The target is the endoribonuclease YbeY from Campylobacter: MILCEEEIDISFLEKIASKMSNADVELVFVDEKTMHKINLEQRGIDKSTDVLSFPLEPNFNDLLGSIVINLDEVKTKALEFNHTQDEEIALLFIHAMLHLLGYDHEVDQGQMREKEKELIGFFKLPPSLIIRTQKGE

The starting binder is a nanobody, numbered sequentially along its chain: QVQLVESGGGLVQAGGSLRLSCAASGYDGNIFFAGWYRQAPGKERELVAGIFFLLTFKYYADSVKGRFTISRDNAKNTVYLQMNSLKPEDTAVYYCAAVGGQGGGEDYWGQGTQVTVSS

The two are predicted to dock like this:
Amino acid sequence: MILCEEEIDISFLEKIASKMSNADVELVFVDEKTMHKINLEQRGIDKSTDVLSFPLEPNFNDLLGSIVINLDEVKTKALEFNHTQDEEIALLFIHAMLHLLGYDHEVDQGQMREKEKELIGFFKLPPSLIIRTQKGE
Amino acid sequence: QVQLVESGGGLVQAGGSLRLSCAASGYDGNIFFAGWYRQAPGKERELVAGIFFLLTFKYYADSVKGRFTISRDNAKNTVYLQMNSLKPEDTAVYYCAAVGGQGGGEDYWGQGTQVTVSS
Repeated sequence: MILCEEEIDISFLEKIASKMSNADVELVFVDEKTMHKINLEQRGIDKSTDVLSFPLEPNFNDLLGSIVINLDEVKTKALEFNHTQDEEIALLFIHAMLHLLGYDHEVDQGQMREKEKELIGFFKLPPSLIIRTQKGE
Repeated sequence: QVQLVESGGGLVQAGGSLRLSCAASGYDGNIFFAGWYRQAPGKERELVAGIFFLLTFKYYADSVKGRFTISRDNAKNTVYLQMNSLKPEDTAVYYCAAVGGQGGGEDYWGQGTQVTVSS
């Protein structure tokens, strides 16, 4: 179940989350300035980003952690790549959920990207999201 | 260095109440989540209640919903667990933990405080 206090319709994200895990996850939507502040204060990085994930230890938690999504970046990327904002949110959510579940594309052999591709296909998201993910390498 | 110190544990009869405190010292402001965990003999350590600093949302395990309340006093750098309507199955060592921004998982743990609920 997604723990979210925003009025954004998250019903599609709940379907994605249920496919990926039985555990709960916090979801926060922020603007560019707030994301920059969080990234600086929590990660020591003096710039904004599109999504952050904050995992809890999975062995003894029914709560995976937190996902923070930058809505300003969602709007920009949706226009740039001719996707809906919901499609961009779904991509970022899948990516962040995989990090919470322990995937790390920086040190794996492609397992995270293969899982992203599988989930994009399963939920009938545009195939262009797969191409975008591969190109971001 | 950040140190977490729990207090408030002890022996209590079923139906009673206890209030646990977790005081942080050496804290530099990077914590985004704090939680109370417990471990009963022969069982896995479990998250009982948590508070996210990014939202006002408070997480509770199903076994304690409606009986336990987590709260935070930012001025004292202290997190509390109010435990009401205690049951013998609440008997465990209770740990305070906090998660900061530099790694995965819980970065700081207290030493634990024993809670024993007698029938």

The site on the target spans helical residues (Ile38, Gln42, Arg43), strand residues (Leu3, Asp24, Glu26, Val28, Phe54) and loop residues (Glu5, Ile45, Leu56, Phe60, Leu63), among others. All structures and binding effects here are computed, not measured, and may be mistaken.

## Round 1

Is predicted binding to the target diminished in the F32A variant?

Result: Yes, diminished, so the starting design remains the running best. The binder's Phe32, in CDR1, rests against the target's Phe54. With alanine, the complex cannot be modelled reliably, suggesting that a methyl group is too small to replace this aromatic contact.

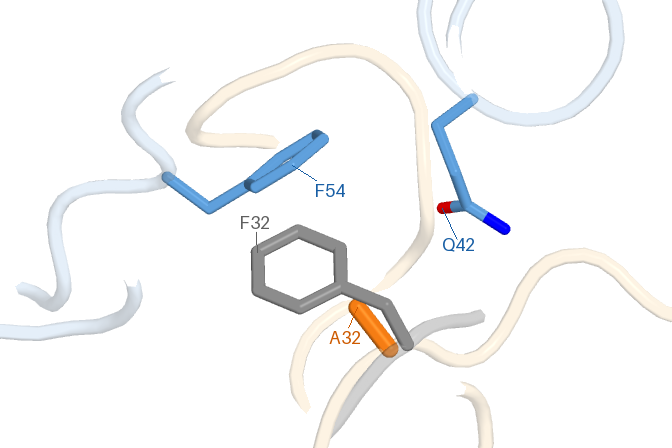
F32A near the target's Gln42 and Phe54, with the old side chain gray, the new one orange and target residues blue. Here and below, any dashes link polar atoms that lie close in one sampled model; a bond that most other predictions lack is treated as absent in the text.

## Round 2

Is L55T expected to increase the affinity of the binder for the target?

Result: Yes, an increase is expected, and L55T is carried forward. The binder's Leu55, in CDR2, lies against the target's Glu26 and Val28. Threonine keeps the Val28 contact and hydrogen-bonds to Glu26. Its methyl and hydroxyl groups probably suit this half greasy, half acidic spot. Elsewhere, the binder's Phe33 reaches the target's Leu63, while its Tyr37 loses a hydrogen bond to the target's Asn61.

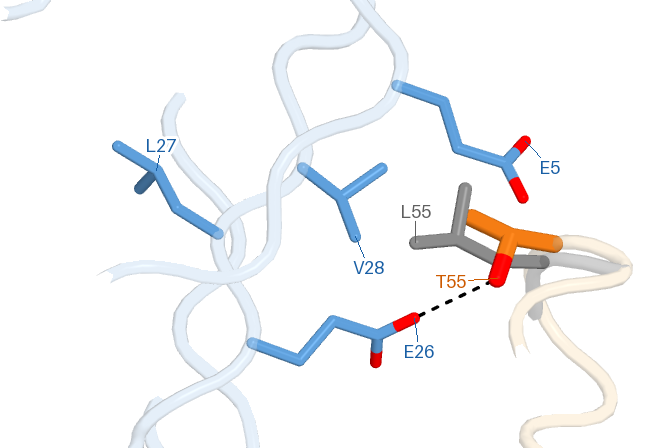
L55T near the target's Glu5, Glu26 and Val28.

## Round 3

Indicate whether F33Y raises, lowers, or preserves predicted binding to the target.

Result: Preserves it, approximately, and the running best stands. The binder's Phe33, in CDR1, touches the target's Leu56 and Leu63. Tyrosine retains only Leu56, but the bond from the binder's Tyr37 to the target's Asn61 returns. These changes may offset each other.

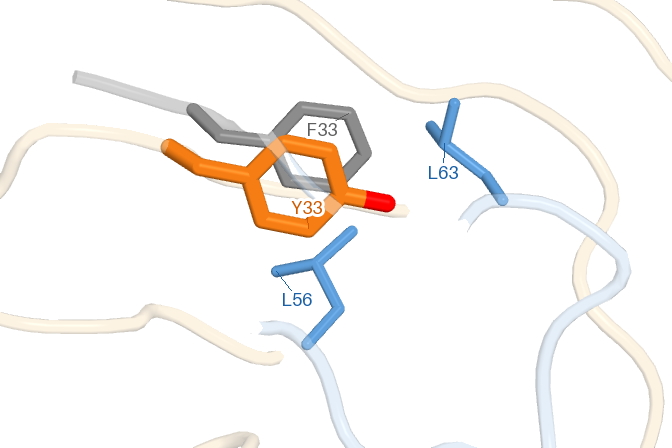
F33Y near the target's Leu56 and Leu63.

## Round 4

True or false: the F33M variant is predicted to bind the target less tightly than the running best does.

Result: True, far less tightly, so Phe33 stays. Methionine yields no trustworthy arrangement of the complex. Since tyrosine is tolerated, the target's Leu56 and Leu63 seem to favor a flat, rigid ring over a flexible hydrophobic chain.

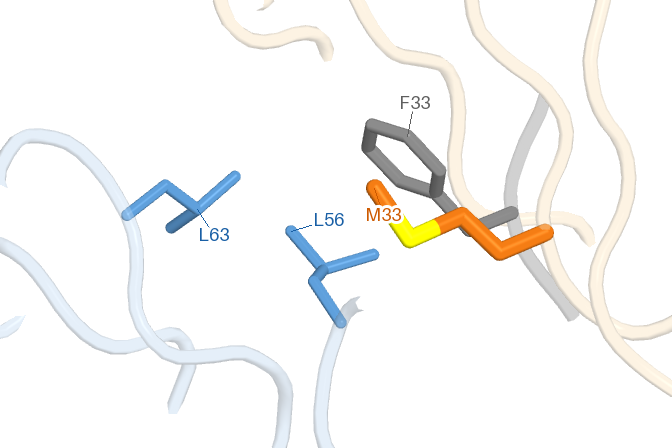
F33M near the target's Leu56 and Leu63.

## Round 5

Does the T55D variant bind the target more tightly than the running best does, as modelled?

Result: No, less tightly, so Thr55 stays. Aspartate gives up threonine's hydrogen bond to the target's Glu26 and its contact with Val28. It also puts a negative charge beside the target's Glu5 and Glu26. Repulsion probably contributes to the decline, which new backbone hydrogen bonds elsewhere do not make up for.

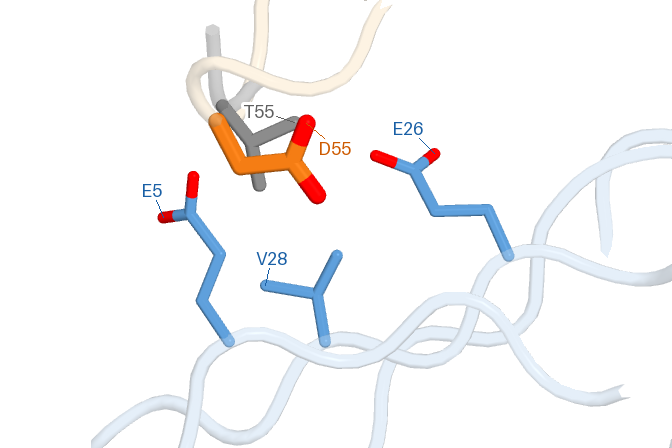
T55D near the target's Glu5, Glu26 and Val28.

## Round 6

Does F52H make the predicted binder–target association less stable?

Result: Yes, much less stable, and the substitution is dropped. The binder's Phe52, in CDR2, sits against the target's Glu26 and Leu63. Histidine leaves the binder's placement uncertain. Its smaller, more polar ring may be a poor substitute for phenylalanine's nonpolar face.

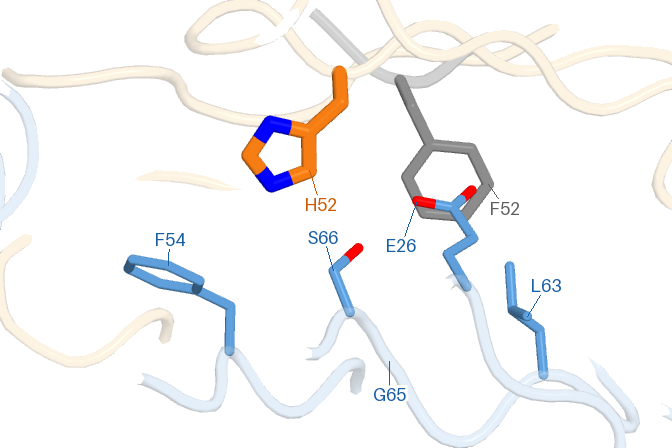
F52H near the target's Glu26, Phe54, Leu63, Gly65 and Ser66.

## Round 7

Is predicted binding to the target diminished in the Y59R variant?

Result: No, it is about the same, and Tyr59 stays. This CDR2 tyrosine contacts the target's Asp62 and Leu63. Arginine keeps Leu63 and forms a salt bridge with the target's Asp24. The bridge brings no net gain, perhaps because pairing the charges costs them favorable contact with water.

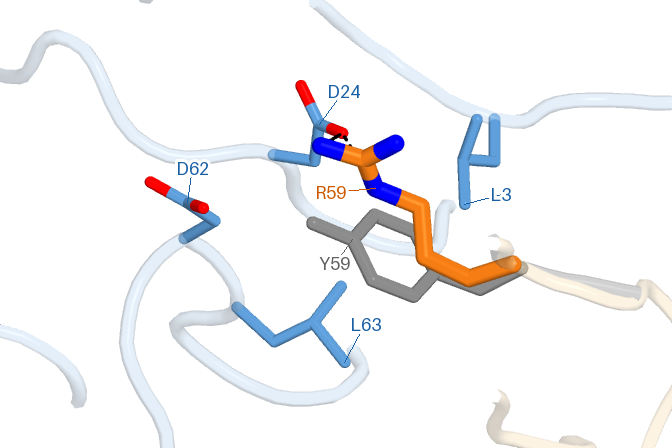
Y59R near the target's Asp24, Asp62 and Leu63.

## Round 8

Is Q102G expected to increase the affinity of the binder for the target?

Result: Yes, an increase is expected, and Q102G joins L55T in the running best. The binder's Gln102, in CDR3, has no consistent partner. Glycine's backbone hydrogen-bonds to that of the target's Gln42, and the neighboring Gly101 bonds to the target's Arg43. Glycine's flexibility plausibly lets the loop settle against the helix. The binder's Phe32 also reaches the target's Leu56, and its Leu54 meets the target's Phe54.

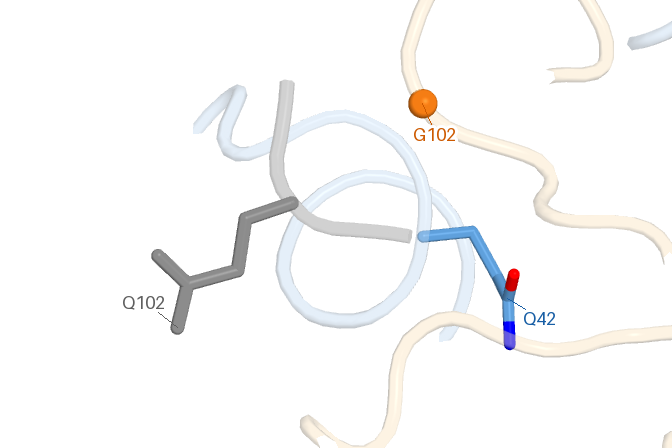
Q102G near the target's Gln42, with the old binder laid onto the new pose.

## Round 9

Indicate whether Y59F raises, lowers, or preserves predicted binding to the target.

Result: Preserves it, approximately, leaving the running best unchanged. The binder's Tyr59 now lies against the target's Asp24 and Leu63, and phenylalanine does likewise. The hydroxyl appears dispensable, and all three residues tried here maintain contact with Leu63.

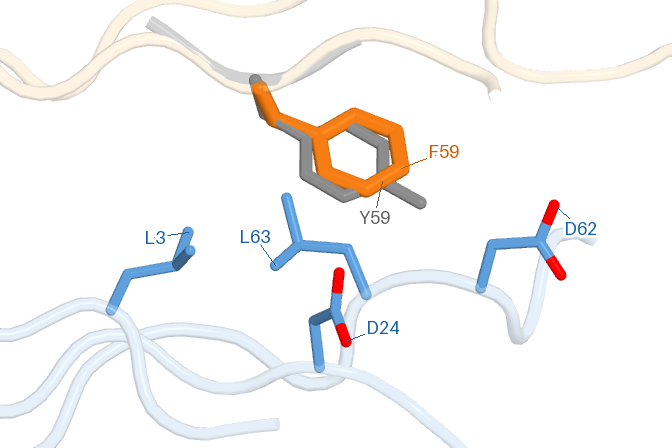
Y59F near the target's Asp24, Asp62 and Leu63.

## Round 10

True or false: the L54R variant is predicted to bind the target less tightly than the running best does.

Result: True, far less tightly, so Leu54 stays. This CDR2 leucine nestles against the target's Gln42 and Phe54. No dependable model of the complex emerges with arginine, whose long, charged side chain probably fits badly in a largely hydrophobic spot.

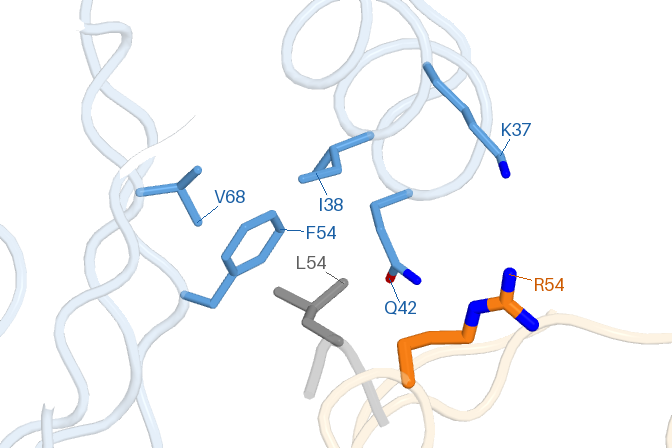
L54R near the target's Ile38, Gln42 and Phe54, with the variant laid onto the earlier design's pose.

## Round 11

Does the I31L variant bind the target more tightly than the running best does, as modelled?

Result: No, less tightly, so Ile31 stays. Either residue at this CDR1 position only grazes the target's Gln42, so direct contact does not explain the decline. However, the binder's Phe32 loses the target's Leu56, and its Leu54 loses the target's Phe54. Isoleucine may help position nearby residues.

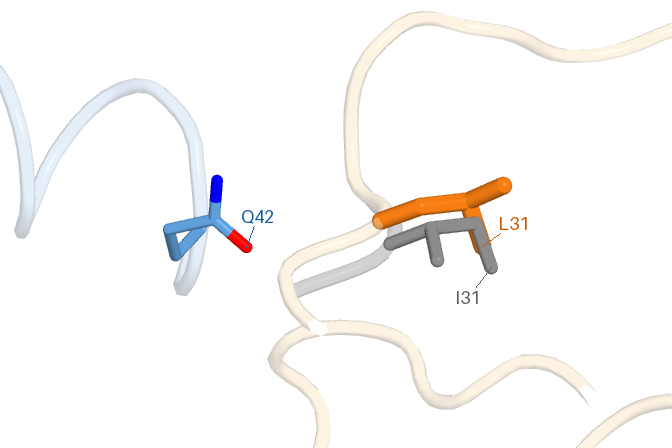
I31L near the target's Gln42.

## Round 12

Does G103Y make the predicted binder–target association less stable?

Result: No, it becomes more stable, and G103Y is carried forward. The binder's Gly103, in CDR3, scarcely reaches the target's Arg43. Tyrosine lies against both Arg43 and Ile45, probably covering surface that glycine leaves exposed. The backbones of the binder's Ile31 and Gly101 also gain hydrogen bonds to the target's Gln42.

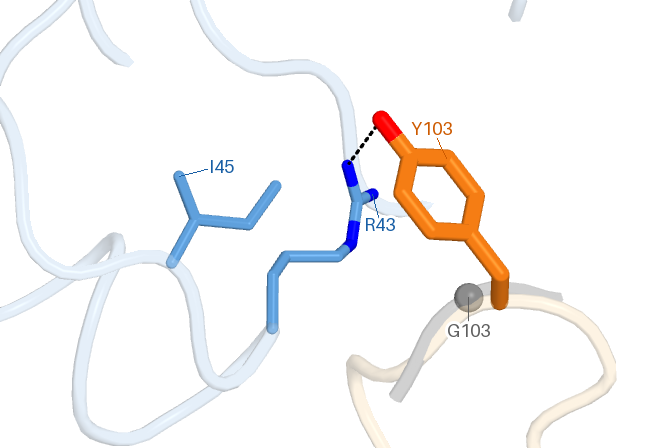
G103Y near the target's Arg43 and Ile45.

## Round 13

Is predicted binding to the target diminished in the F52W variant?

Result: Yes, greatly diminished, so Phe52 stays. Tryptophan keeps phenylalanine's contacts with the target's Glu26 and Leu63 and adds hydrogen bonds to Glu26 and Ser66. Yet the binder's Phe33 loses the target's Leu63, and framework residues Tyr37 and Leu47 lose hydrogen bonds to the target's Asn61 and Phe60, respectively. The larger ring may shift the binder. Together with the histidine outcome, this suggests a close fit for phenylalanine.

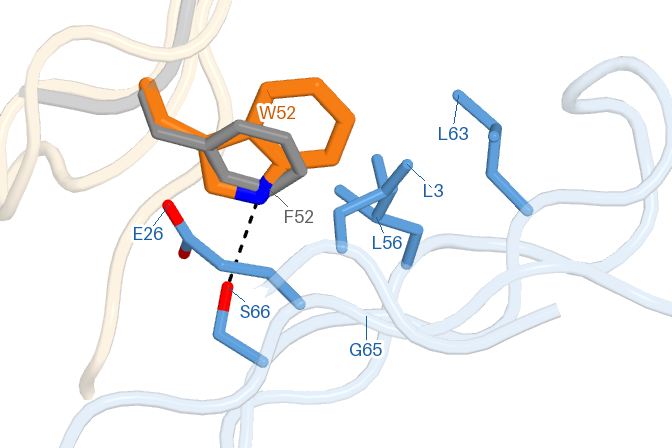
F52W near the target's Glu26, Leu63, Gly65 and Ser66.

## Round 14

Is L54V expected to increase the affinity of the binder for the target?

Result: No; a large decrease is expected, and Leu54 stays. The binder's leucine now spans the target's Ile38 and Phe54, whereas the shorter valine reaches only Ile38. The bond from the binder's Ile31 to the target's Gln42 also disappears. Taken with the arginine outcome, this suggests that both reach and nonpolar character matter.

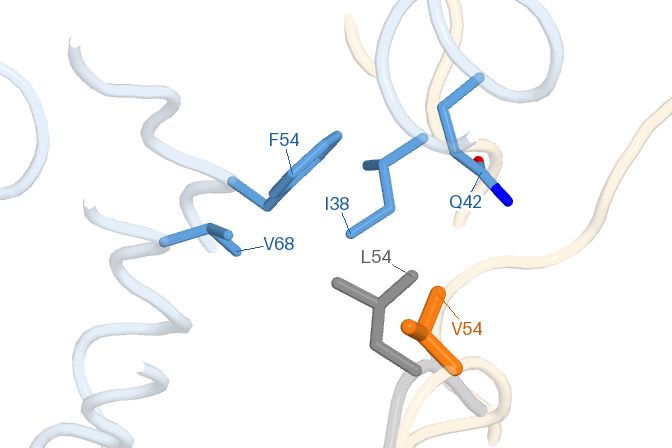
L54V near the target's Ile38, Gln42 and Phe54.

## Round 15

Indicate whether I31G raises, lowers, or preserves predicted binding to the target.

Result: Lowers it, so Ile31 stays. Glycine keeps isoleucine's backbone hydrogen bond to the target's Gln42. In CDR3, however, Gly101 loses its bond to Gln42 and Tyr103 loses contact with the target's Arg43. As with leucine, the losses fall elsewhere, suggesting that isoleucine supports the surrounding loops.

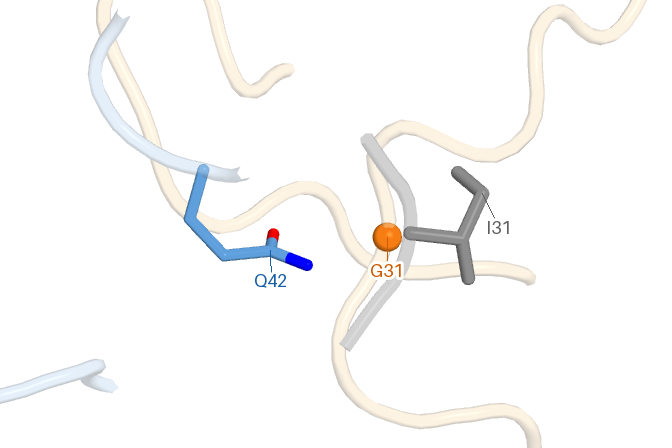
I31G near the target's Gln42.

## What the target favors

The best design overall is L55T/Q102G/G103Y, predicted to bind far better than the starting design: QVQLVESGGGLVQAGGSLRLSCAASGYDGNIFFAGWYRQAPGKERELVAGIFFLTTFKYYADSVKGRFTISRDNAKNTVYLQMNSLKPEDTAVYYCAAVGGGYGGEDYWGQGTQVTVSS

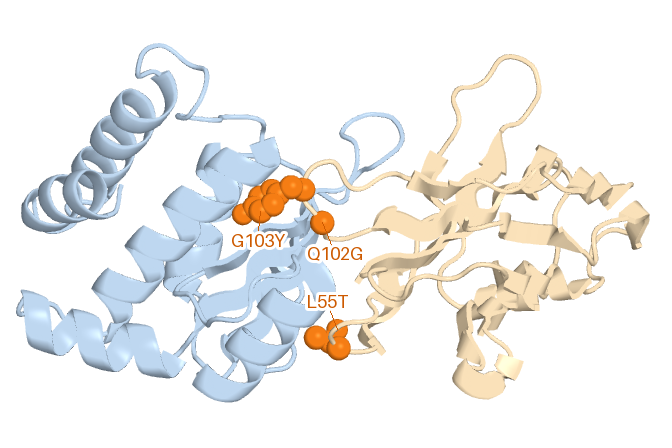
The final complex, with the target pale blue, the binder pale orange and side chains that differ from the start as orange spheres.

The predictions favor a hydrophobic center of well-fitted side chains. The binder needs phenylalanine at 32 against the target's Phe54 and Leu56, phenylalanine or tyrosine at 33 against Leu56, phenylalanine at 52 against Glu26 and Leu63, and leucine at 54 against Ile38 and Phe54. Framework residues Tyr37, Arg45 and Leu47 meet the target's Phe60 loop, though no round varies them.

Around that center, the predictions favor threonine at binder position 55 beside the target's Glu26 and Val28, glycine at 102 for backbone bonding to Gln42, and tyrosine at 103 over Arg43 and Ile45. The binder's Ile31 appears to give indirect support, while position 59 accepts tyrosine, phenylalanine or arginine.

They argue against negative charge near the target's Glu5 and Glu26, arginine at binder position 54, and shrinking or enlarging the central side chains beyond the tolerated F33Y, even when the change offers new hydrogen bonds.